Edits to a nanobody directed against a bacterial DUF2318 protein

The target was a bacterial DUF2318 domain-containing protein, possibly represented here by a single domain. Its site consisted mainly of strands and neighbouring loops, and the binder was a nanobody of 118 residues.

Target sequence: MAGCLVLLLGTAHGPRFIKVEGDGIVAIQTRDFKPGSAEFYLYRDRAGAELRFLLARDSGGTLHAAMDACQRCYNYHKGYVTSHGYLVCKFCGNRYKLDAMESGLASCVPVKLPIQVTGQRVKIRSADLEHERGLF

Starting nanobody: QVQLVETGGGLVQPGGSLKLSCAASGSIFSFDRMGWYRQAPGKQRELVATMYDDGITYSEDSVKGRFTISRDNAKNTVYLQMNSLKPEDTAVYYCNAFLDDDEGTLYWGQGTQVTVSS

All structures and binding effects described here were computed rather than measured. Numbering runs sequentially along each chain and follows no antibody scheme.

In the starting model, nanobody R33 (CDR1), Y37 (framework) and Y52 (CDR2) hydrogen-bonded to the target backbone between F91 and G93. Nearby, nanobody D54 formed a salt bridge with target R95.

1. The first mutant combined R33G with D102F in CDR3. R33 had hydrogen-bonded to target N94 and the C92 backbone and lain against G93, while D102 had grazed target L105. The predicted result was an improvement, and the pair became the current lead. G33 made no lasting contact and F102 only brushed the target, but nanobody Y37, R45 and N96 gained hydrogen bonds to target G93, K78 and C92, respectively. Removing the arginine may have let these residues settle closer.

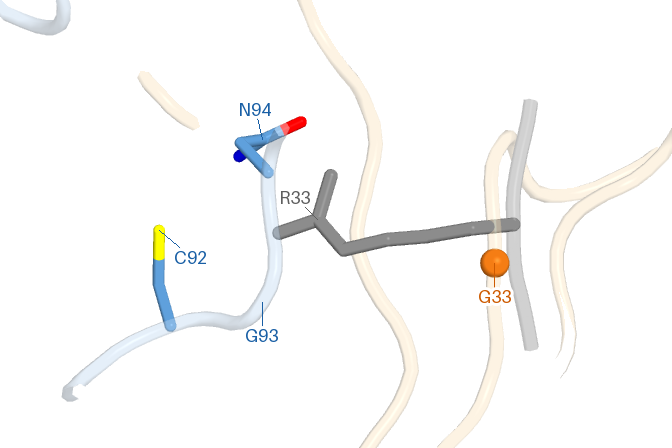
R33G beside target C92, G93 and N94, with the old side chain gray, the new one orange and target residues blue. Throughout, dashed lines are the polar contacts of just the one model drawn; the text follows the consensus of the predictions, so the two can differ.

2. Y52F was paired with G104K in CDR3. Y52 had bonded to the target G93 backbone and rested on R95, and the G104 backbone had bonded to target R72. What this mutant did to predicted binding, relative to the current lead, was reduce it sharply. No reliable pose emerged. Either the lost hydroxyl or a long cation introduced near an arginine could have been responsible.

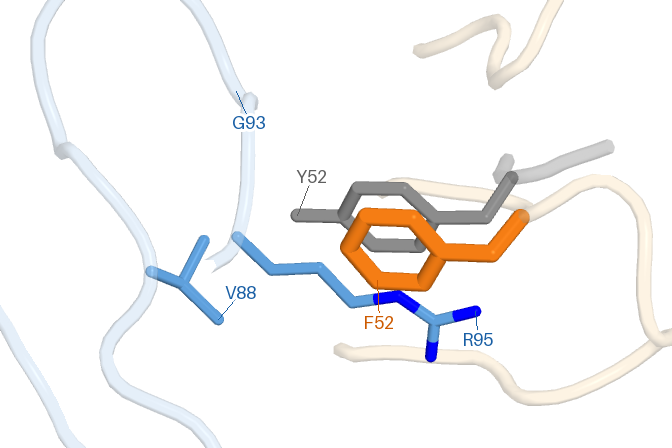
Y52F with target V88, G93 and R95.

3. D100E and D101N altered CDR3 aspartates that had lightly touched target L105, with D100 also reaching N94 and Y96. Introducing them brought a decline in modelled binding. The mutant could not be placed with confidence, and such faint contacts did not explain the loss.

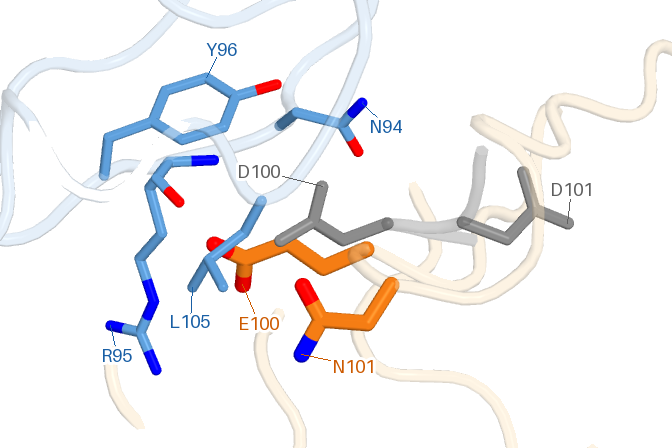
D100E and D101N near target N94, R95, Y96 and L105.

4. Y58L replaced a CDR2 ring that had lain against target V81 and S83, while L99A shortened a CDR3 residue at the edge of target N94. The computed consequence for complex formation was a loss. The pose was uncertain, but both side chains were smaller, which may have weakened packing or support for the loop.

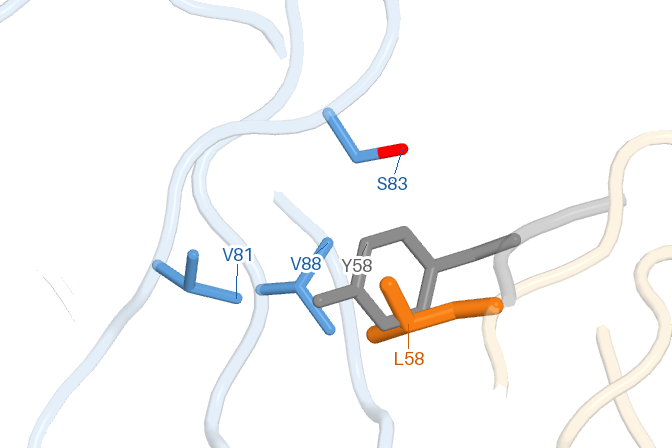
Y58L with target V81, S83 and V88.

5. Y52H and Y58H exchanged the tyrosine at target G93 and R95 and the one at target V81 and S83. Following these edits, predicted binding was greatly reduced, with no dependable pose. Histidine is shorter and more polar than tyrosine, so it may have matched neither the hydroxyl's reach nor the ring's packing.

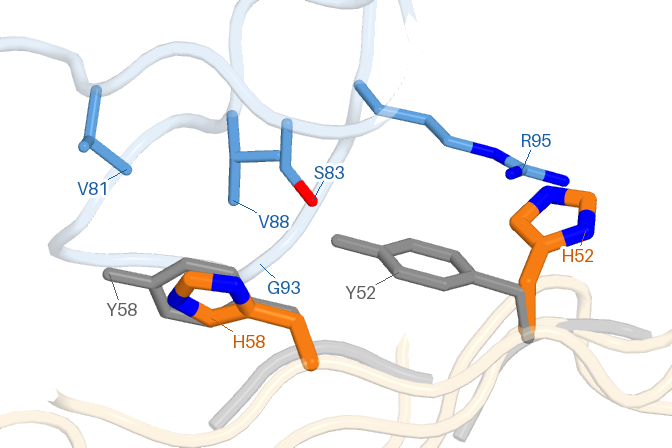
Y52H and Y58H laid onto the earlier design's pose, with target V81, S83, V88, G93 and R95.

6. G33R alone restored arginine where glycine had made no steady contact. The model indicated that this edit would probably compromise binding, and it gave no trustworthy pose. The reversal implied that glycine was preferable in this background, perhaps because the current lead's fit left little room for arginine.

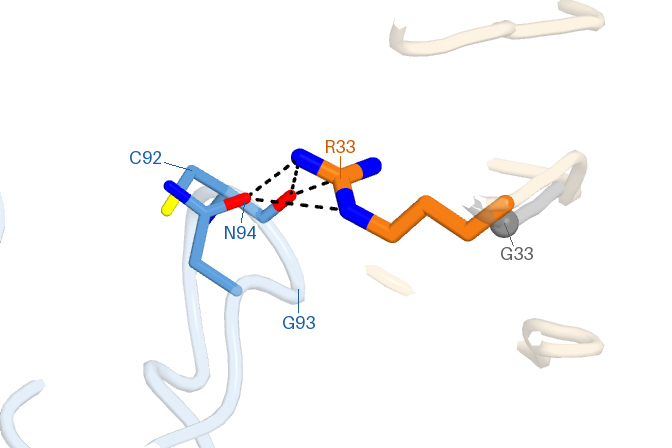
G33R with target C92, G93 and N94.

7. Y52E removed the ring at target G93 and R95, and D100W enlarged a residue that had skimmed target N94, Y96 and L105. The prediction was a severe impairment, without a settled pose. Glutamate might seem suited to target R95, but it normally cannot donate a hydrogen bond and offers no flat face. The bulky tryptophan could also have contributed.

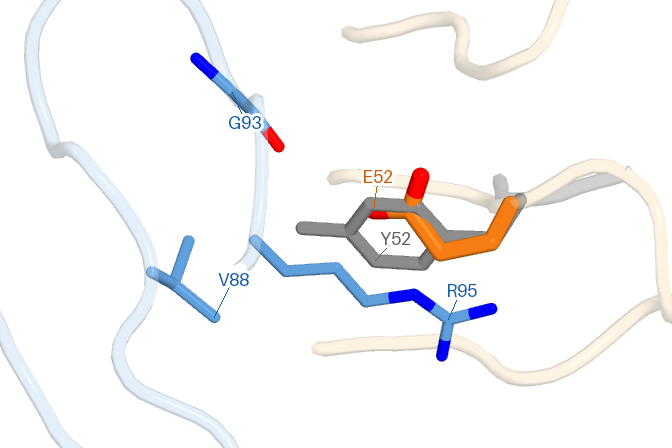
Y52E laid onto the earlier design's pose, with target V88, G93 and R95.

8. Y52Q changed the same tyrosine, and G104D replaced the glycine whose backbone had bonded to target R72. Their effect on computed binding was to lower it steeply, leaving the pose unresolved. Glutamine may have been a poor substitute for a rigid ring, or the loop may have needed glycine more than a charge complementary to the arginine.

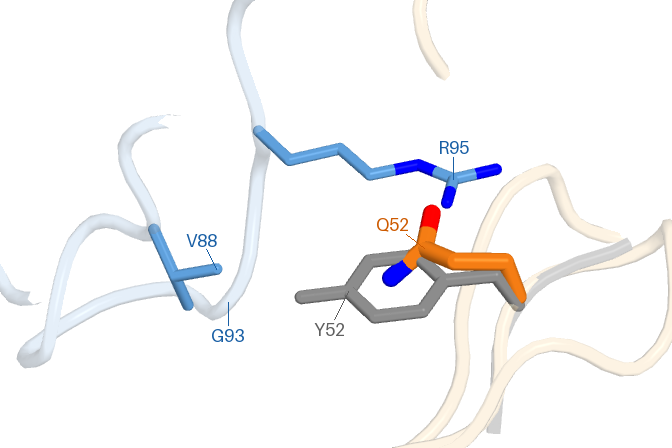
Y52Q laid onto the earlier design's pose, with target V88, G93 and R95.

9. F102D removed a ring that had brushed target L105 and S107, while G104A added a methyl group beside the backbone bond to target R72. Making both edits produced a large decline in expected binding and no credible pose. Even alanine can exclude backbone shapes open to glycine, although its effect was not separated from that of F102D.

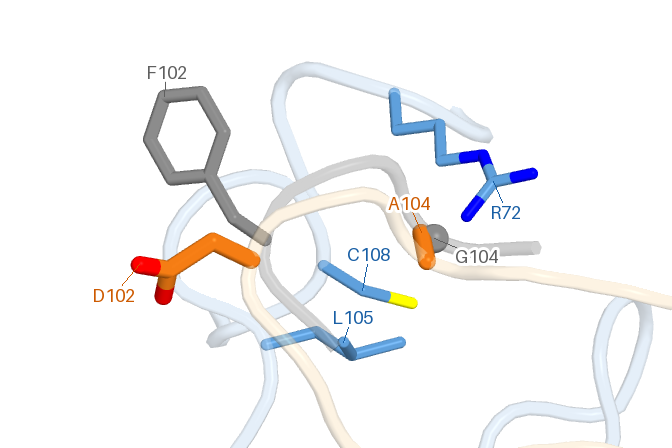
G104A and F102D near target R72, L105 and C108.

10. G33R was combined with L106H in CDR3. G33 had lacked stable contacts, whereas L106 had packed against target F91 and C92. The predicted consequence was a gain, and both edits entered the current lead. The pose shifted: R33 recovered its original bonds, and H106 only grazed target C92. Nanobody Q44, Y58 and D61 picked up target Y76, V88 and G14, respectively, while Y37 and R45 lost some contacts. Since G33R alone had been unfavorable, L106H made the difference, possibly by permitting an orientation that accommodated arginine.

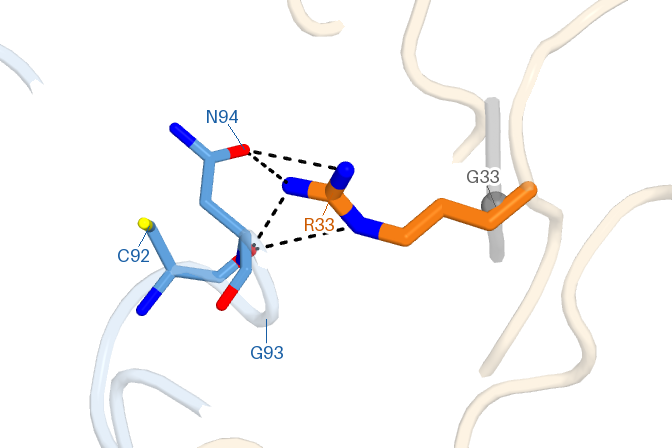
G33R beside target C92, G93 and N94.

11. R33F replaced the arginine bonded to target C92 and N94, and F102D changed a residue in slight contact with target L105. After these edits, modelled binding was reduced. F33 still lay against target G93 and N94, and nanobody F98 gained packing on N94, but the arginine's hydrogen bonds were gone. Their loss was the likelier cause, as D102 retained the light contact.

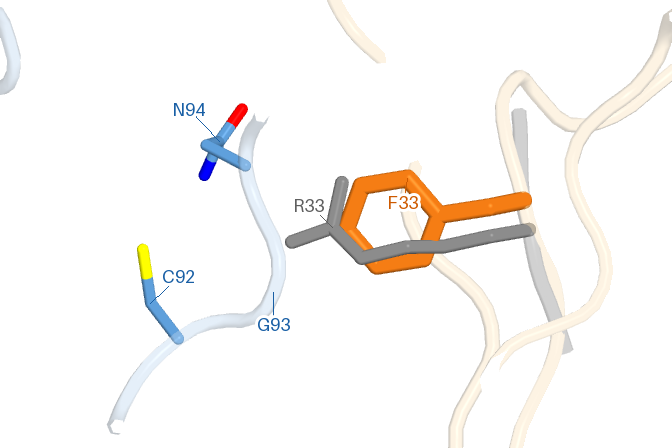
R33F with target C92, G93 and N94.

12. F98V shrank a CDR3 residue that had only skimmed target N94. The calculation suggested that binding would be greatly improved, and the edit was carried forward. V98 itself merely brushed target L105. Elsewhere, nanobody D32 packed against that leucine, D53 formed a salt bridge with target R95, and the F102 backbone bonded to that of target A106, although E103 lost its bond to target R72. Removing the ring probably allowed the surrounding loops to seat more closely.

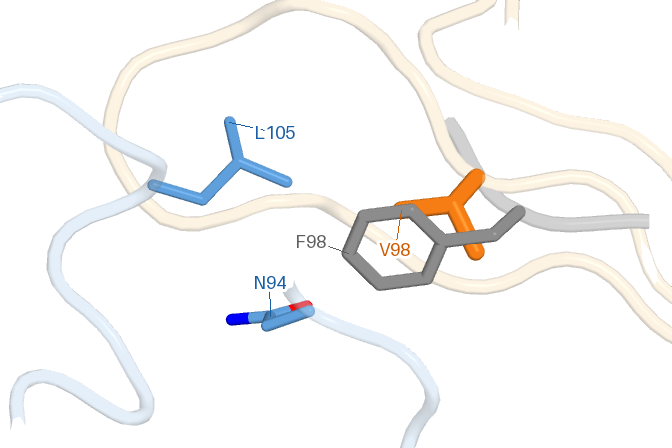
F98V with target N94 and L105.

13. E103G and G104A moved the glycine one place along CDR3. The E103 backbone had bonded to target S107, and G104 had lightly touched target R72 and L105. The predicted outcome was a major impairment. The S107 bond disappeared, as did the packing of nanobody D32 and the D53 salt bridge, and new contacts, including nanobody E46 with target K78, did not compensate. An altered loop shape may have disturbed the wider interface.

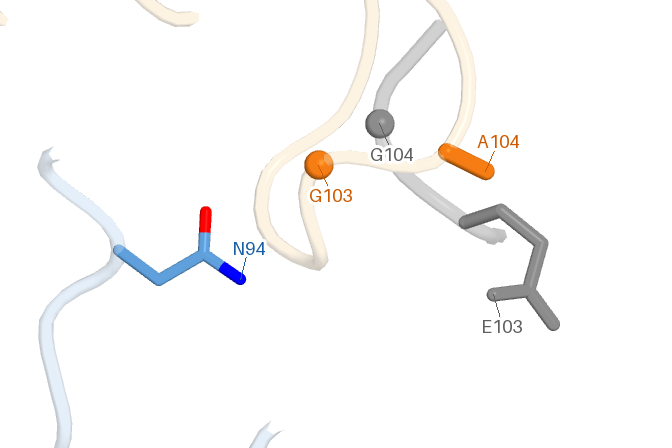
E103G and G104A near target N94, with the old binder laid onto the new pose.

14. Y52F deleted the hydroxyl near the target G93 backbone, and I56P replaced a CDR2 residue resting on target H84. What the pair did to expected binding was weaken it. F52 stayed against target R95 but lost the hydrogen bond, P56 left target H84, and nanobody D53 lost its salt bridge. Either the missing hydroxyl or proline's constraint on the loop could account for this.

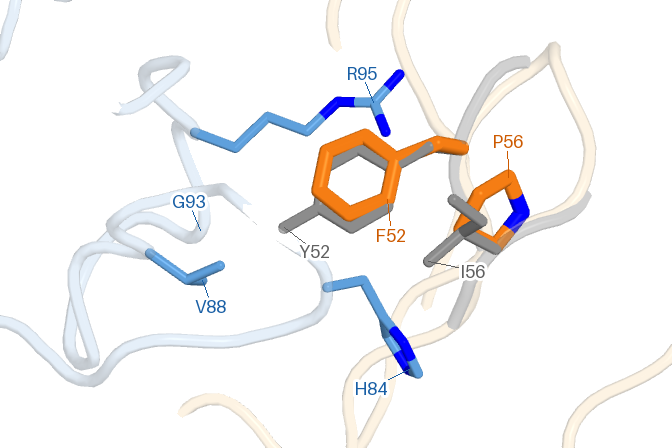
Y52F and I56P with target H84, V88, G93 and R95.

15. F102D was tested alone, at a residue that had both packed against target A106 and bonded to its backbone. Introducing it gave essentially no shift in predicted binding, and the current lead was retained. D102 lost the packing but kept the bond between backbones, suggesting that the ring contributed little in this pose.

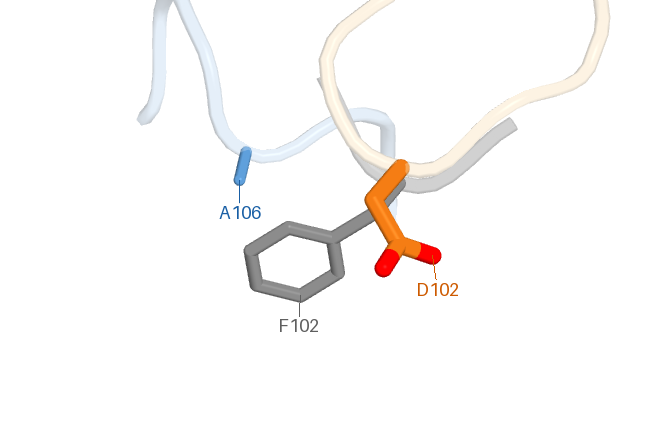
F102D beside target A106.

16. Y58F modified the ring lying on target V81 and V88, and E103I replaced a residue whose backbone had bonded to target S107. The computed consequence was no appreciable difference, and neither edit was kept. Both sets of contacts persisted, consistent with the valines needing only a nonpolar ring and the backbone bond not requiring glutamate.

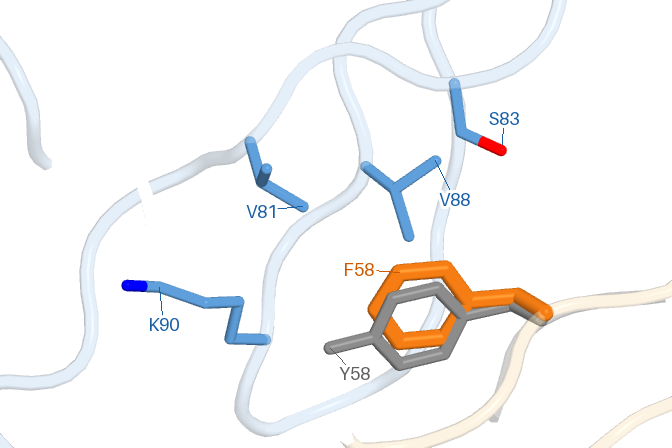
Y58F with target V81, S83, V88 and K90.

17. Y52I alone replaced the tyrosine that had bonded to target G93 and rested on R95. Following this edit, predicted binding was greatly reduced, and no reliable pose remained. Branched isoleucine offers neither a flat ring nor a hydroxyl. The result made tyrosine loss a plausible contributor to the earlier declines involving this position.

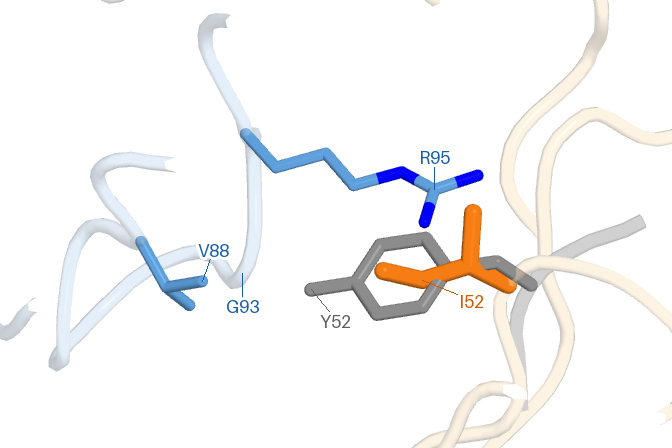
Y52I laid onto the earlier design's pose, with target V88, G93 and R95.

The best design overall was mutant 12, which differed from the start by F98V, D102F and L106H. It was predicted to bind far better than the starting nanobody, with a confidently modelled interface.

Final nanobody: QVQLVETGGGLVQPGGSLKLSCAASGSIFSFDRMGWYRQAPGKQRELVATMYDDGITYSEDSVKGRFTISRDNAKNTVYLQMNSLKPEDTAVYYCNAVLDDFEGTHYWGQGTQVTVSS

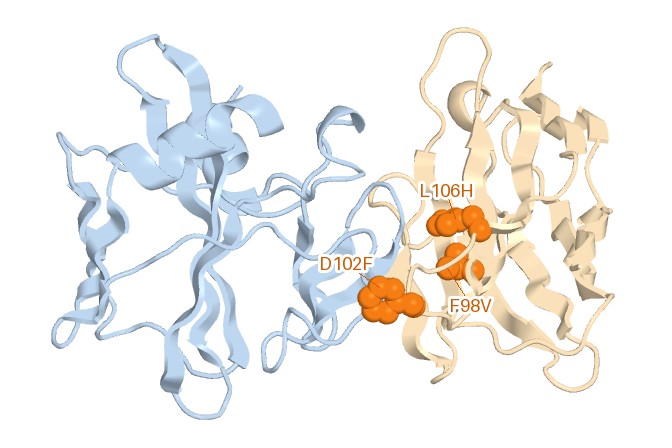
The whole final complex, with the target pale blue, the binder pale orange and side chains that differ from the start as orange spheres.

Taken together, the predictions favored a binder that hydrogen-bonded to the target backbone from F91 to G93 through R33, Y37 and Y52. Tyrosine at binder position 52 was the clearest preference, probably because it joined that bonding to packing against target R95. Arginine at binder position 33 was favored when accompanied by H106. Around this core, binder D53 and D54 supplied negative charge for target R95 and I56 covered target H84, although none was tested alone. Either tyrosine or phenylalanine at binder position 58 suited target V81 and V88.

In CDR3, the predictions favored valine over the bulkier phenylalanine at 98. Positions 102 and 103 engaged target A106 and S107 through their backbones and tolerated aspartate and isoleucine, respectively. The models argued against replacing binder Y52 and, on the less direct evidence of paired edits, against phenylalanine at 33, proline at 56 or giving up glycine at 104.